Designing a minibinder against L-dopachrome isomerase

Our target is L-dopachrome isomerase from Diversispora epigaea: MPVIEVKTNVKVQNHHEFLTELSTLIADLLDRTVAVTWASLEDCKSLYFASNNDPAYIVRVKSVFTIDLEHNKETSKKLSEFFYNKLGAPNDRGIIFFADPGKENCGWNGTTLVALDV

We start from this minibinder of 81 residues: SLEERVVALAERYLSAEPTDARIALAITPPEDRPAALERLKAEFLRNFTKLFRKRFRDGENLEEILRKGEEGSERIYRSLQ

This is the structural model for those sequences.
Amino acid sequence: MPVIEVKTNVKVQNHHEFLTELSTLIADLLDRTVAVTWASLEDCKSLYFASNNDPAYIVRVKSVFTIDLEHNKETSKKLSEFFYNKLGAPNDRGIIFFADPGKENCGWNGTTLVALDV
Amino acid sequence: SLEERVVALAERYLSAEPTDARIALAITPPEDRPAALERLKAEFLRNFTKLFRKRFRDGENLEEILRKGEEGSERIYRSLQ
Repeated sequence: MPVIEVKTNVKVQNHHEFLTELSTLIADLLDRTVAVTWASLEDCKSLYFASNNDPAYIVRVKSVFTIDLEHNKETSKKLSEFFYNKLGAPNDRGIIFFADPGKENCGWNGTTLVALDV
Repeated sequence: SLEERVVALAERYLSAEPTDARIALAITPPEDRPAALERLKAEFLRNFTKLFRKRFRDGENLEEILRKGEEGSERIYRSLQ
């Protein structure tokens, strides 16, 4: 169940289009299904990096599974390309955090993801 | 060994799929669940194949790995019915 959260200081004109494309991309990069993918966008007026408001982003990627150095390298590369194309933000003005929280640390439907194991 | 790494990766991926599938079906209207189940199974096989071709491109046992994915998929999706 992939989760991606994007915060940027670039105003995005069509949030639906952005999130549709982002959801498809992250599901493909993590080898998971878009059917259970979460994606969010906050296009704030201000986001500060290196003492200025030039185009930038802070991104958080969470998934149980497919979070490791080898996947993260490719995911970082492809997401950075996407954000450059969509936001005009240079690769060195974005940071992407990757985490595998573990099933026991994910709640859904009043329980944890551990309860859904067969 | 390469074989041990392949089995471990397959087992980790197969353990994540039942959770995703159960969530996807739970949010799907009951009348649409049979079609959703077939789509999820097909999507799983595509993702499994892609993962192993990407990680083990120069591995000699790719066809056996893909067969294990098909067998695991059948077991998982049978348990969801």

The site is made mostly of target loops. One stretch offers acidic Asp28 and Asp31, followed by Arg32 and Thr33. The target's Met1, Val36, Trp108 and Leu116 supply nonpolar surface, as does Phe65, which is followed by Asp68, Glu70 and His71. The binder meets all this with the first two of its three helices.

Every structure and outcome here is computed, by comparing modelled interfaces, and none is measured. Each mutant carries one or more swaps in the binder and is judged against the working design, the best one so far.

We begin with Y13W+R22M+N47V. In helix 1, Tyr13 hydrogen-bonds to the backbone of target Asp31 and rests on target Phe65, while Arg22 bonds to the backbone of target Leu116. In helix 2, Asn47 touches target Asp31 and bonds to the backbone of target Arg32. The result is a large predicted loss, with no reliable placement of the binder. Removing the side chains behind these hydrogen bonds may be the cause, but we cannot divide the blame.

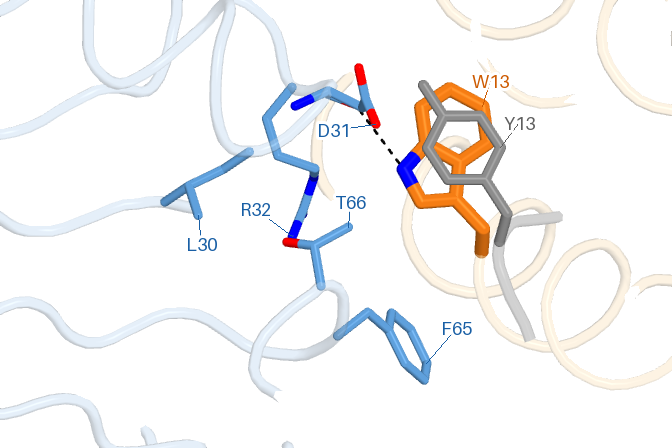
Y13W near target Asp31, Arg32 and Phe65, with the old side chain gray, the new one orange and target residues blue. Each close-up shows one of several predicted models, with close polar atoms joined by dashes; some don't hold up in repeat predictions, and the text doesn't count them.

E43D+L51N alters helix 2, where Glu43 hydrogen-bonds to target Thr33 and Leu51 lies against target Phe65. This mutant ranks worse, and its position on the target is uncertain. Aspartate may be too short to reach the threonine, and polar asparagine is probably a poorer partner for an aromatic ring.

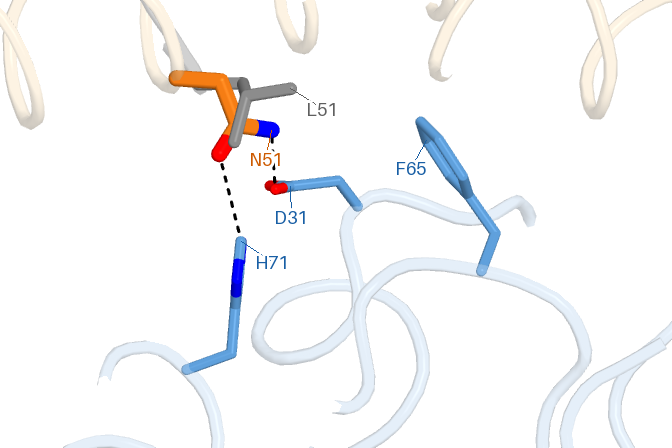
L51N beside target Asp31, Phe65 and His71.

L40N changes a helix 2 leucine that only grazes target Thr33. It is predicted to impair binding, and no clear complex emerges. So faint a contact hardly explains the loss; perhaps leucine supports the binder's own fold, since it favors helices much more than asparagine does.

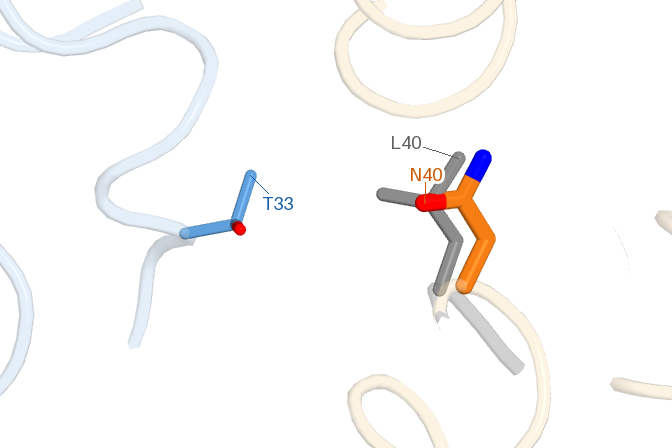
L40N next to target Thr33.

Now take I27R+K50R. Ile27, in helix 1, brushes target Ala35 and Trp108. Lys50, in helix 2, forms salt bridges with target Asp28 and Asp31 and bonds to the former's backbone. The pair ranks far worse, leaving no dependable contacts to read. Arginine keeps the charge at position 50 but brings a new one near nonpolar surface at 27, which makes I27R the likelier suspect.

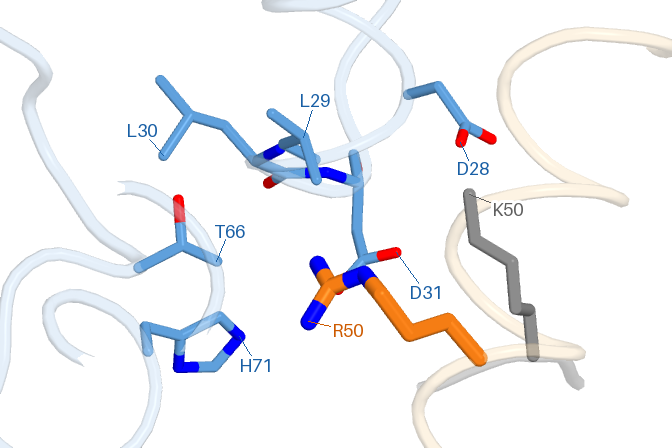
K50R laid onto the earlier design's pose, near target Asp28 and Asp31.

D20Y+L40H+S79A spans all three helices. Asp20, in helix 1, bonds to the backbone of target Met1 and pairs with target Arg32. Leu40 skims target Thr33, and Ser79, in helix 3, has no lasting contact. The mutant is predicted to weaken binding greatly, and its docking is unresolved. A bulky, neutral tyrosine cannot keep the aspartate's salt bridge, though the other swaps may contribute.

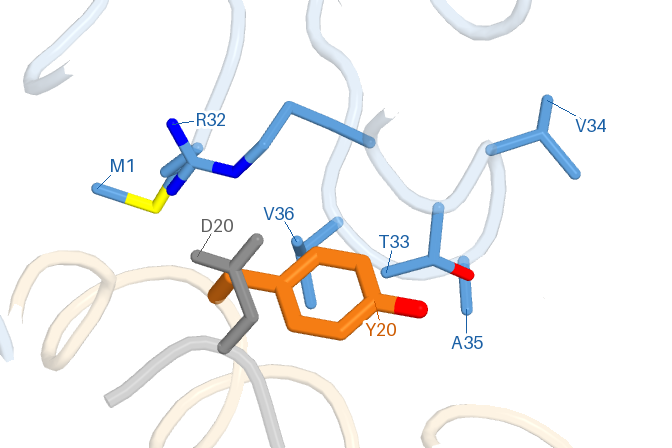
D20Y superimposed on the earlier design's pose, among target Met1, Arg32, Thr33 and Val36.

D20G+E43A+L51H replaces that same aspartate, along with Glu43 on target Thr33 and Leu51 on target Phe65. We get a large predicted loss and no trustworthy arrangement. Glycine and alanine discard the polar side-chain contacts, and glycine can also loosen a helix, so several causes are plausible.

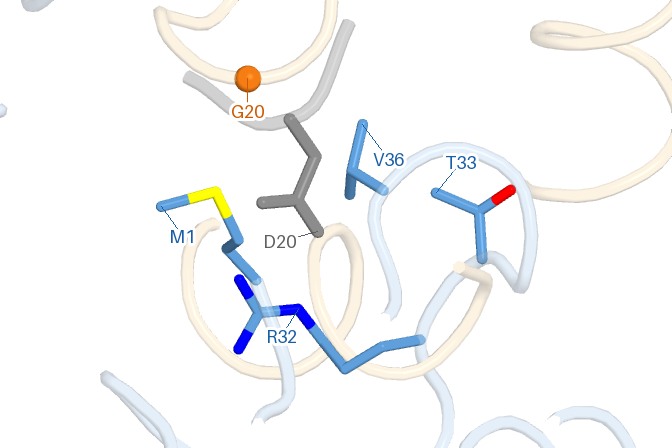
D20G overlaid on the earlier design's pose, with target Met1, Arg32 and Val36.

In R12K+N47L, the outgoing residues are Arg12 of helix 1, which leans on target Phe65, and Asn47, beside target Asp31 and Arg32. The mutant ranks worse and cannot be placed with confidence. Leucine cannot make the asparagine's hydrogen bond and may offer too little packing in return, or lysine may cover the ring less well.

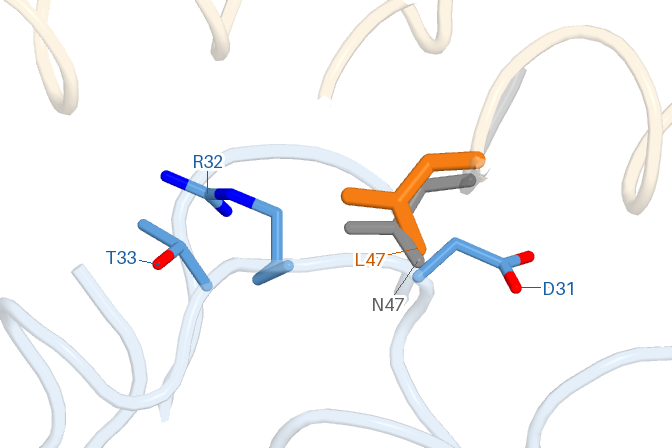
N47L facing target Asp31, Arg32 and Thr33.

Next comes A16V+P18L+E43K. In helix 1, Ala16 touches target Phe65 and Pro18 touches target Val118; Glu43 is the partner of target Thr33. Together the swaps are predicted to impair binding, and the binding geometry is unclear. Valine might crowd the phenylalanine, or reversing the charge at 43 might disturb the threonine contact.

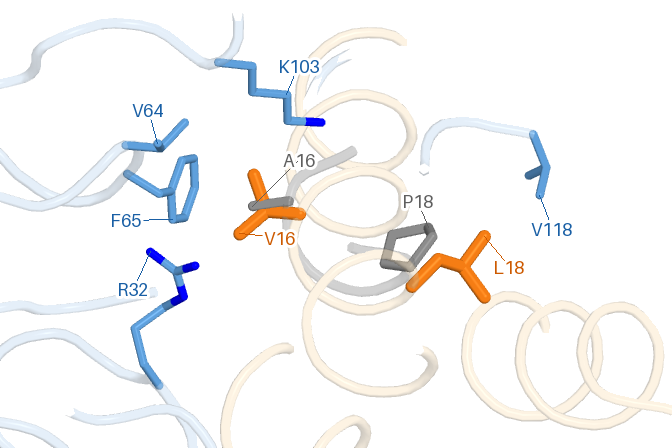
A16V and P18L with target Arg32, Phe65 and Val118.

What about P18L alone, replacing just the proline against target Val118? It is predicted to improve binding and becomes the working design. Leu18 itself scarcely reaches that valine, but binder Arg22 now does. Binder Tyr13 also gains contact with target Thr66, and binder Ser15 adds a hydrogen bond to target Lys103. Removing a proline may let helix 1 settle better. The previous loss therefore probably came from A16V, E43K or both.

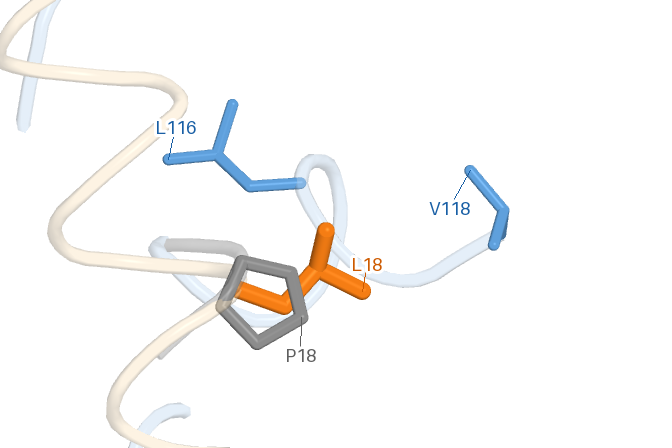
P18L near target Leu116 and Val118.

L9Y+Y13S changes two helix 1 residues that rest on target Phe65, with Tyr13 also bonding to the backbone of target Asp31. Predicted binding is about unchanged, so the swaps are not kept. Both new residues touch the phenylalanine, as does binder Leu51, but the hydrogen bond is gone. The tyrosine at 9 may make up for the one removed a helical turn away.

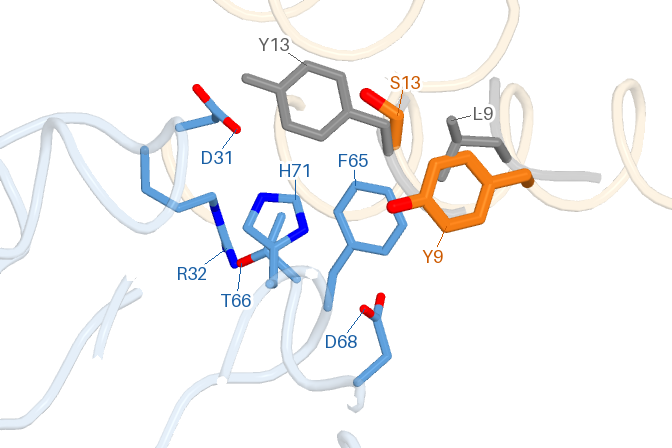
L9Y and Y13S around target Asp31, Phe65 and Thr66.

With R12M+L40K, we replace the arginine on target Phe65 and the leucine that now sits against target Thr33. This ranks far worse, with no convincing fit to the target. A charge at 40 may be unwelcome, in line with the earlier asparagine result, although methionine's share is unknown.

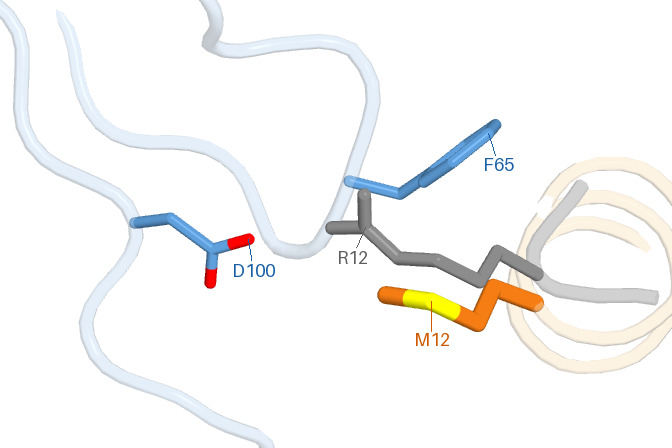
R12M beside target Phe65 and Asp100.

K50R+L51W changes neighbors in helix 2. Lys50 bridges target Asp28 and Asp31, while Leu51 in the working design only brushes target Asp31 and His71. The pair is a predicted gain, and both swaps are carried forward. Arg50 keeps the backbone bond to target Asp28 and the salt bridge to target Asp31, and Trp51 spreads across target Asp31, Phe65 and His71. That broader packing may outweigh the contacts lost, including binder Arg55's salt bridge to target Asp68, but neither swap is tested alone.

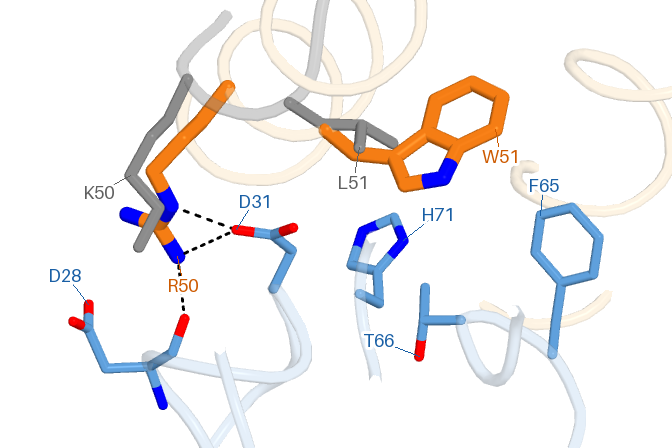
K50R and L51W with target Asp28, Asp31, Phe65 and His71.

N47S shortens a residue whose contact at this stage is with target Asp31. It is predicted to weaken binding sharply, and the binder has no well-defined seat. This single swap shows that position 47 matters, perhaps because serine is too small to fill the space against the loop.

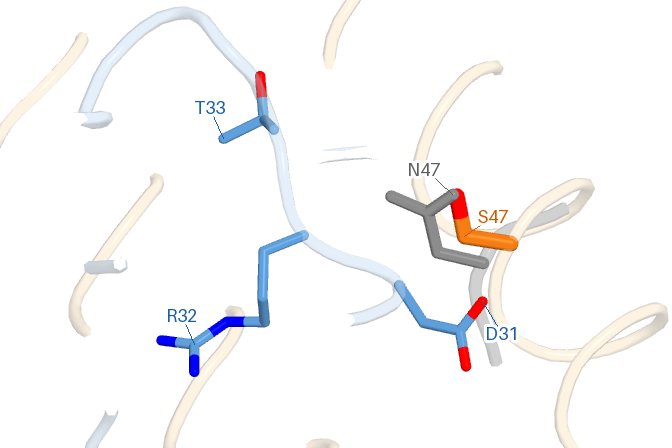
N47S opposite target Asp31, Arg32 and Thr33.

Y13E replaces the tyrosine that bonds to the backbone of target Asp31 and lies on target Phe65 and Thr66. The predicted loss is large, and the modelled complex is unreliable. Glutamate removes the ring and probably puts negative charge near the target's aspartate. Serine was tolerated here, but it was neutral and came with a tyrosine at 9.

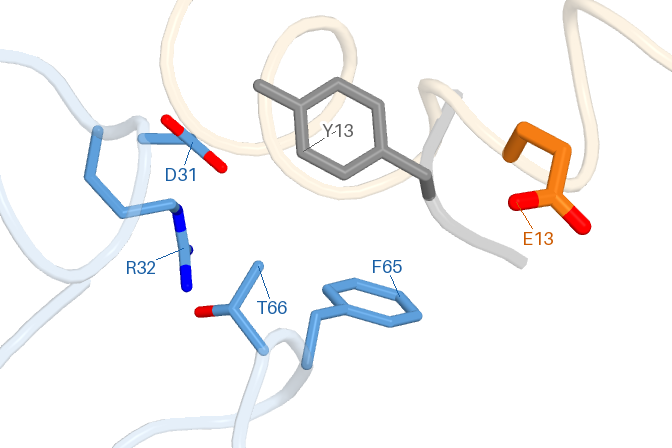
Y13E near target Asp31, Phe65 and Thr66.

Consider A26E+L40I+R50K. Ala26, in helix 1, sits on target Trp108, Leu40 lightly touches target Thr33, and Arg50 engages target Asp28 and Asp31. The mutant ranks worse. Glu26 still meets the tryptophan, Ile40 has no stable contact, and Lys50 bridges both aspartates. Binder Glu17 even gains a salt bridge to target Arg32, so the contacts alone do not explain the loss. A carboxylate against tryptophan, or a beta-branched residue in helix 2, may carry a cost.

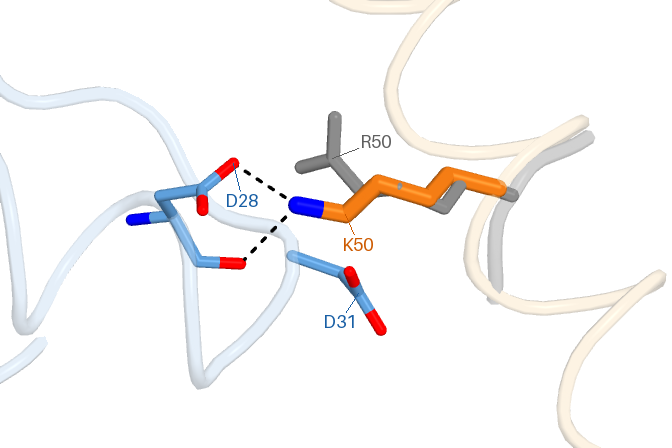
R50K with target Asp28 and Asp31.

In R12E+N47F+S73I, Arg12 starts on target Phe65, Asn47 on target Asp31, and Ser73, in helix 3, without a steady target partner. This is predicted to strengthen binding, and all three swaps enter the working design. Glu12 still touches the phenylalanine, Phe47 covers target Asp31 and Arg32, and Ile73 stays off the interface. Binder Arg55 regains its salt bridge to target Asp68. A broad ring at 47 may supply packing that valine, leucine and serine could not, though the credit belongs to the set.

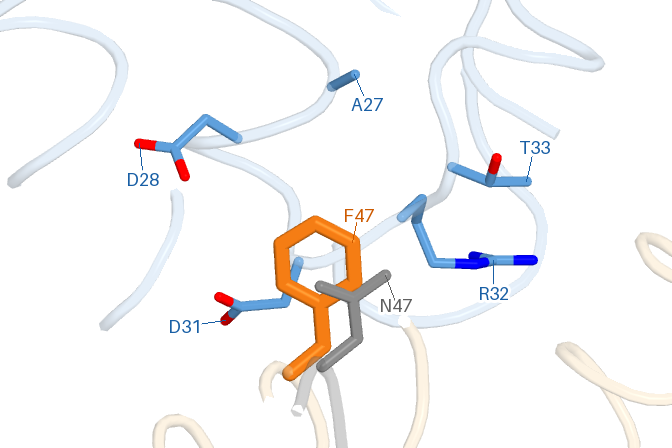
N47F alongside target Asp28, Asp31 and Arg32.

Y13L+D20E alters two helix 1 residues that bond to the target's backbone, Tyr13 at target Asp31 and Asp20 at target Met1. The mutant ranks far worse, and its orientation is in doubt. Leucine has no hydroxyl to offer, while glutamate keeps the charge but may be too long to fit by target Met1 and Arg32. Either could be responsible.

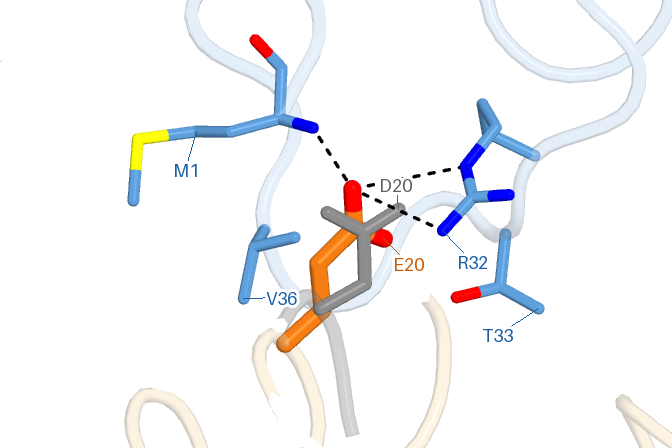
D20E among target Met1, Arg32, Thr33 and Val36.

E17F+W51M replaces a helix 1 glutamate that just grazes target Arg32, and the tryptophan resting on target Phe65. It is predicted to improve binding, and both swaps are kept. Phe17 has no persistent target contact, while Met51 lies against target His71. Helix 1 trades contacts: its Leu9 and Tyr13 leave target Phe65, its Ser15 meets that ring, and its Ala16 reaches target Arg32. The gain may reflect this resettling, but the contacts do not single out a cause.

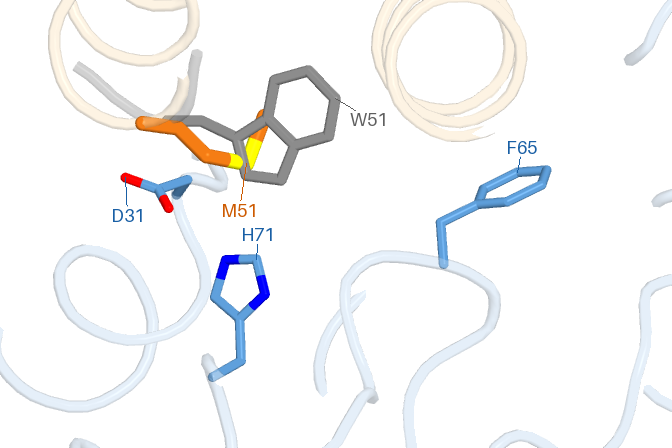
W51M beside target Asp31, Phe65 and His71.

That mutant is the best design overall. It carries R12E+E17F+P18L+N47F+K50R+L51M, ranks far better than the start, and has a confidently predicted interface.

Here is its sequence: SLEERVVALAEEYLSAFLTDARIALAITPPEDRPAALERLKAEFLRFFTRMFRKRFRDGENLEEILRKGEEGIERIYRSLQ

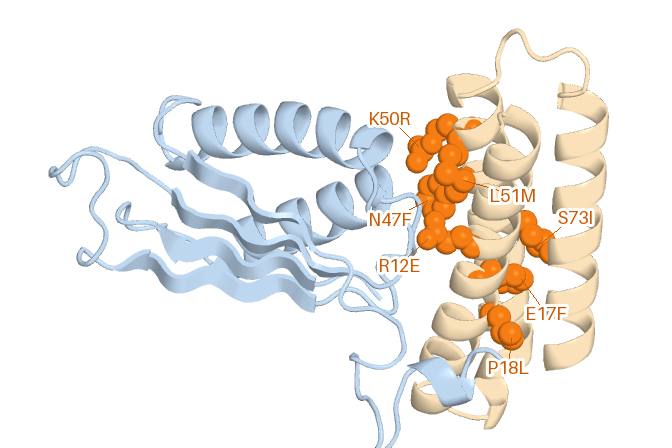
The whole final complex, with the target pale blue, the binder pale orange and side chains that differ from the start as orange spheres.

So what does this target want? The predictions favor a set of polar anchors: a short acid at binder position 20 for target Met1 and Arg32, tyrosine at 13 for the backbone of target Asp31, and glutamate at 43 for target Thr33. The best design also keeps positive side chains at 50, facing target Asp28 and Asp31, and at 55, facing target Asp68. Every mutant that changes 20 or 43 ranks lower, although each also carries other swaps.

Around those anchors, the predictions favor nonpolar side chains on the binder: leucine over proline at 18, leucine at 40, phenylalanine at 47, and methionine or tryptophan at 51. The first two rest on single swaps, and the others on combinations. Binder Arg22, Ile23 and Ala26 stay as they began, covering the patch around target Trp108 and Leu116, while position 12 can meet target Phe65 with either charge.

The clearest things to avoid, by these predictions, are glutamate at 13, asparagine at 40 and serine at 47. With less certainty, they also argue against polar residues at 51, and against charges at 26 or 27, next to the target's tryptophan.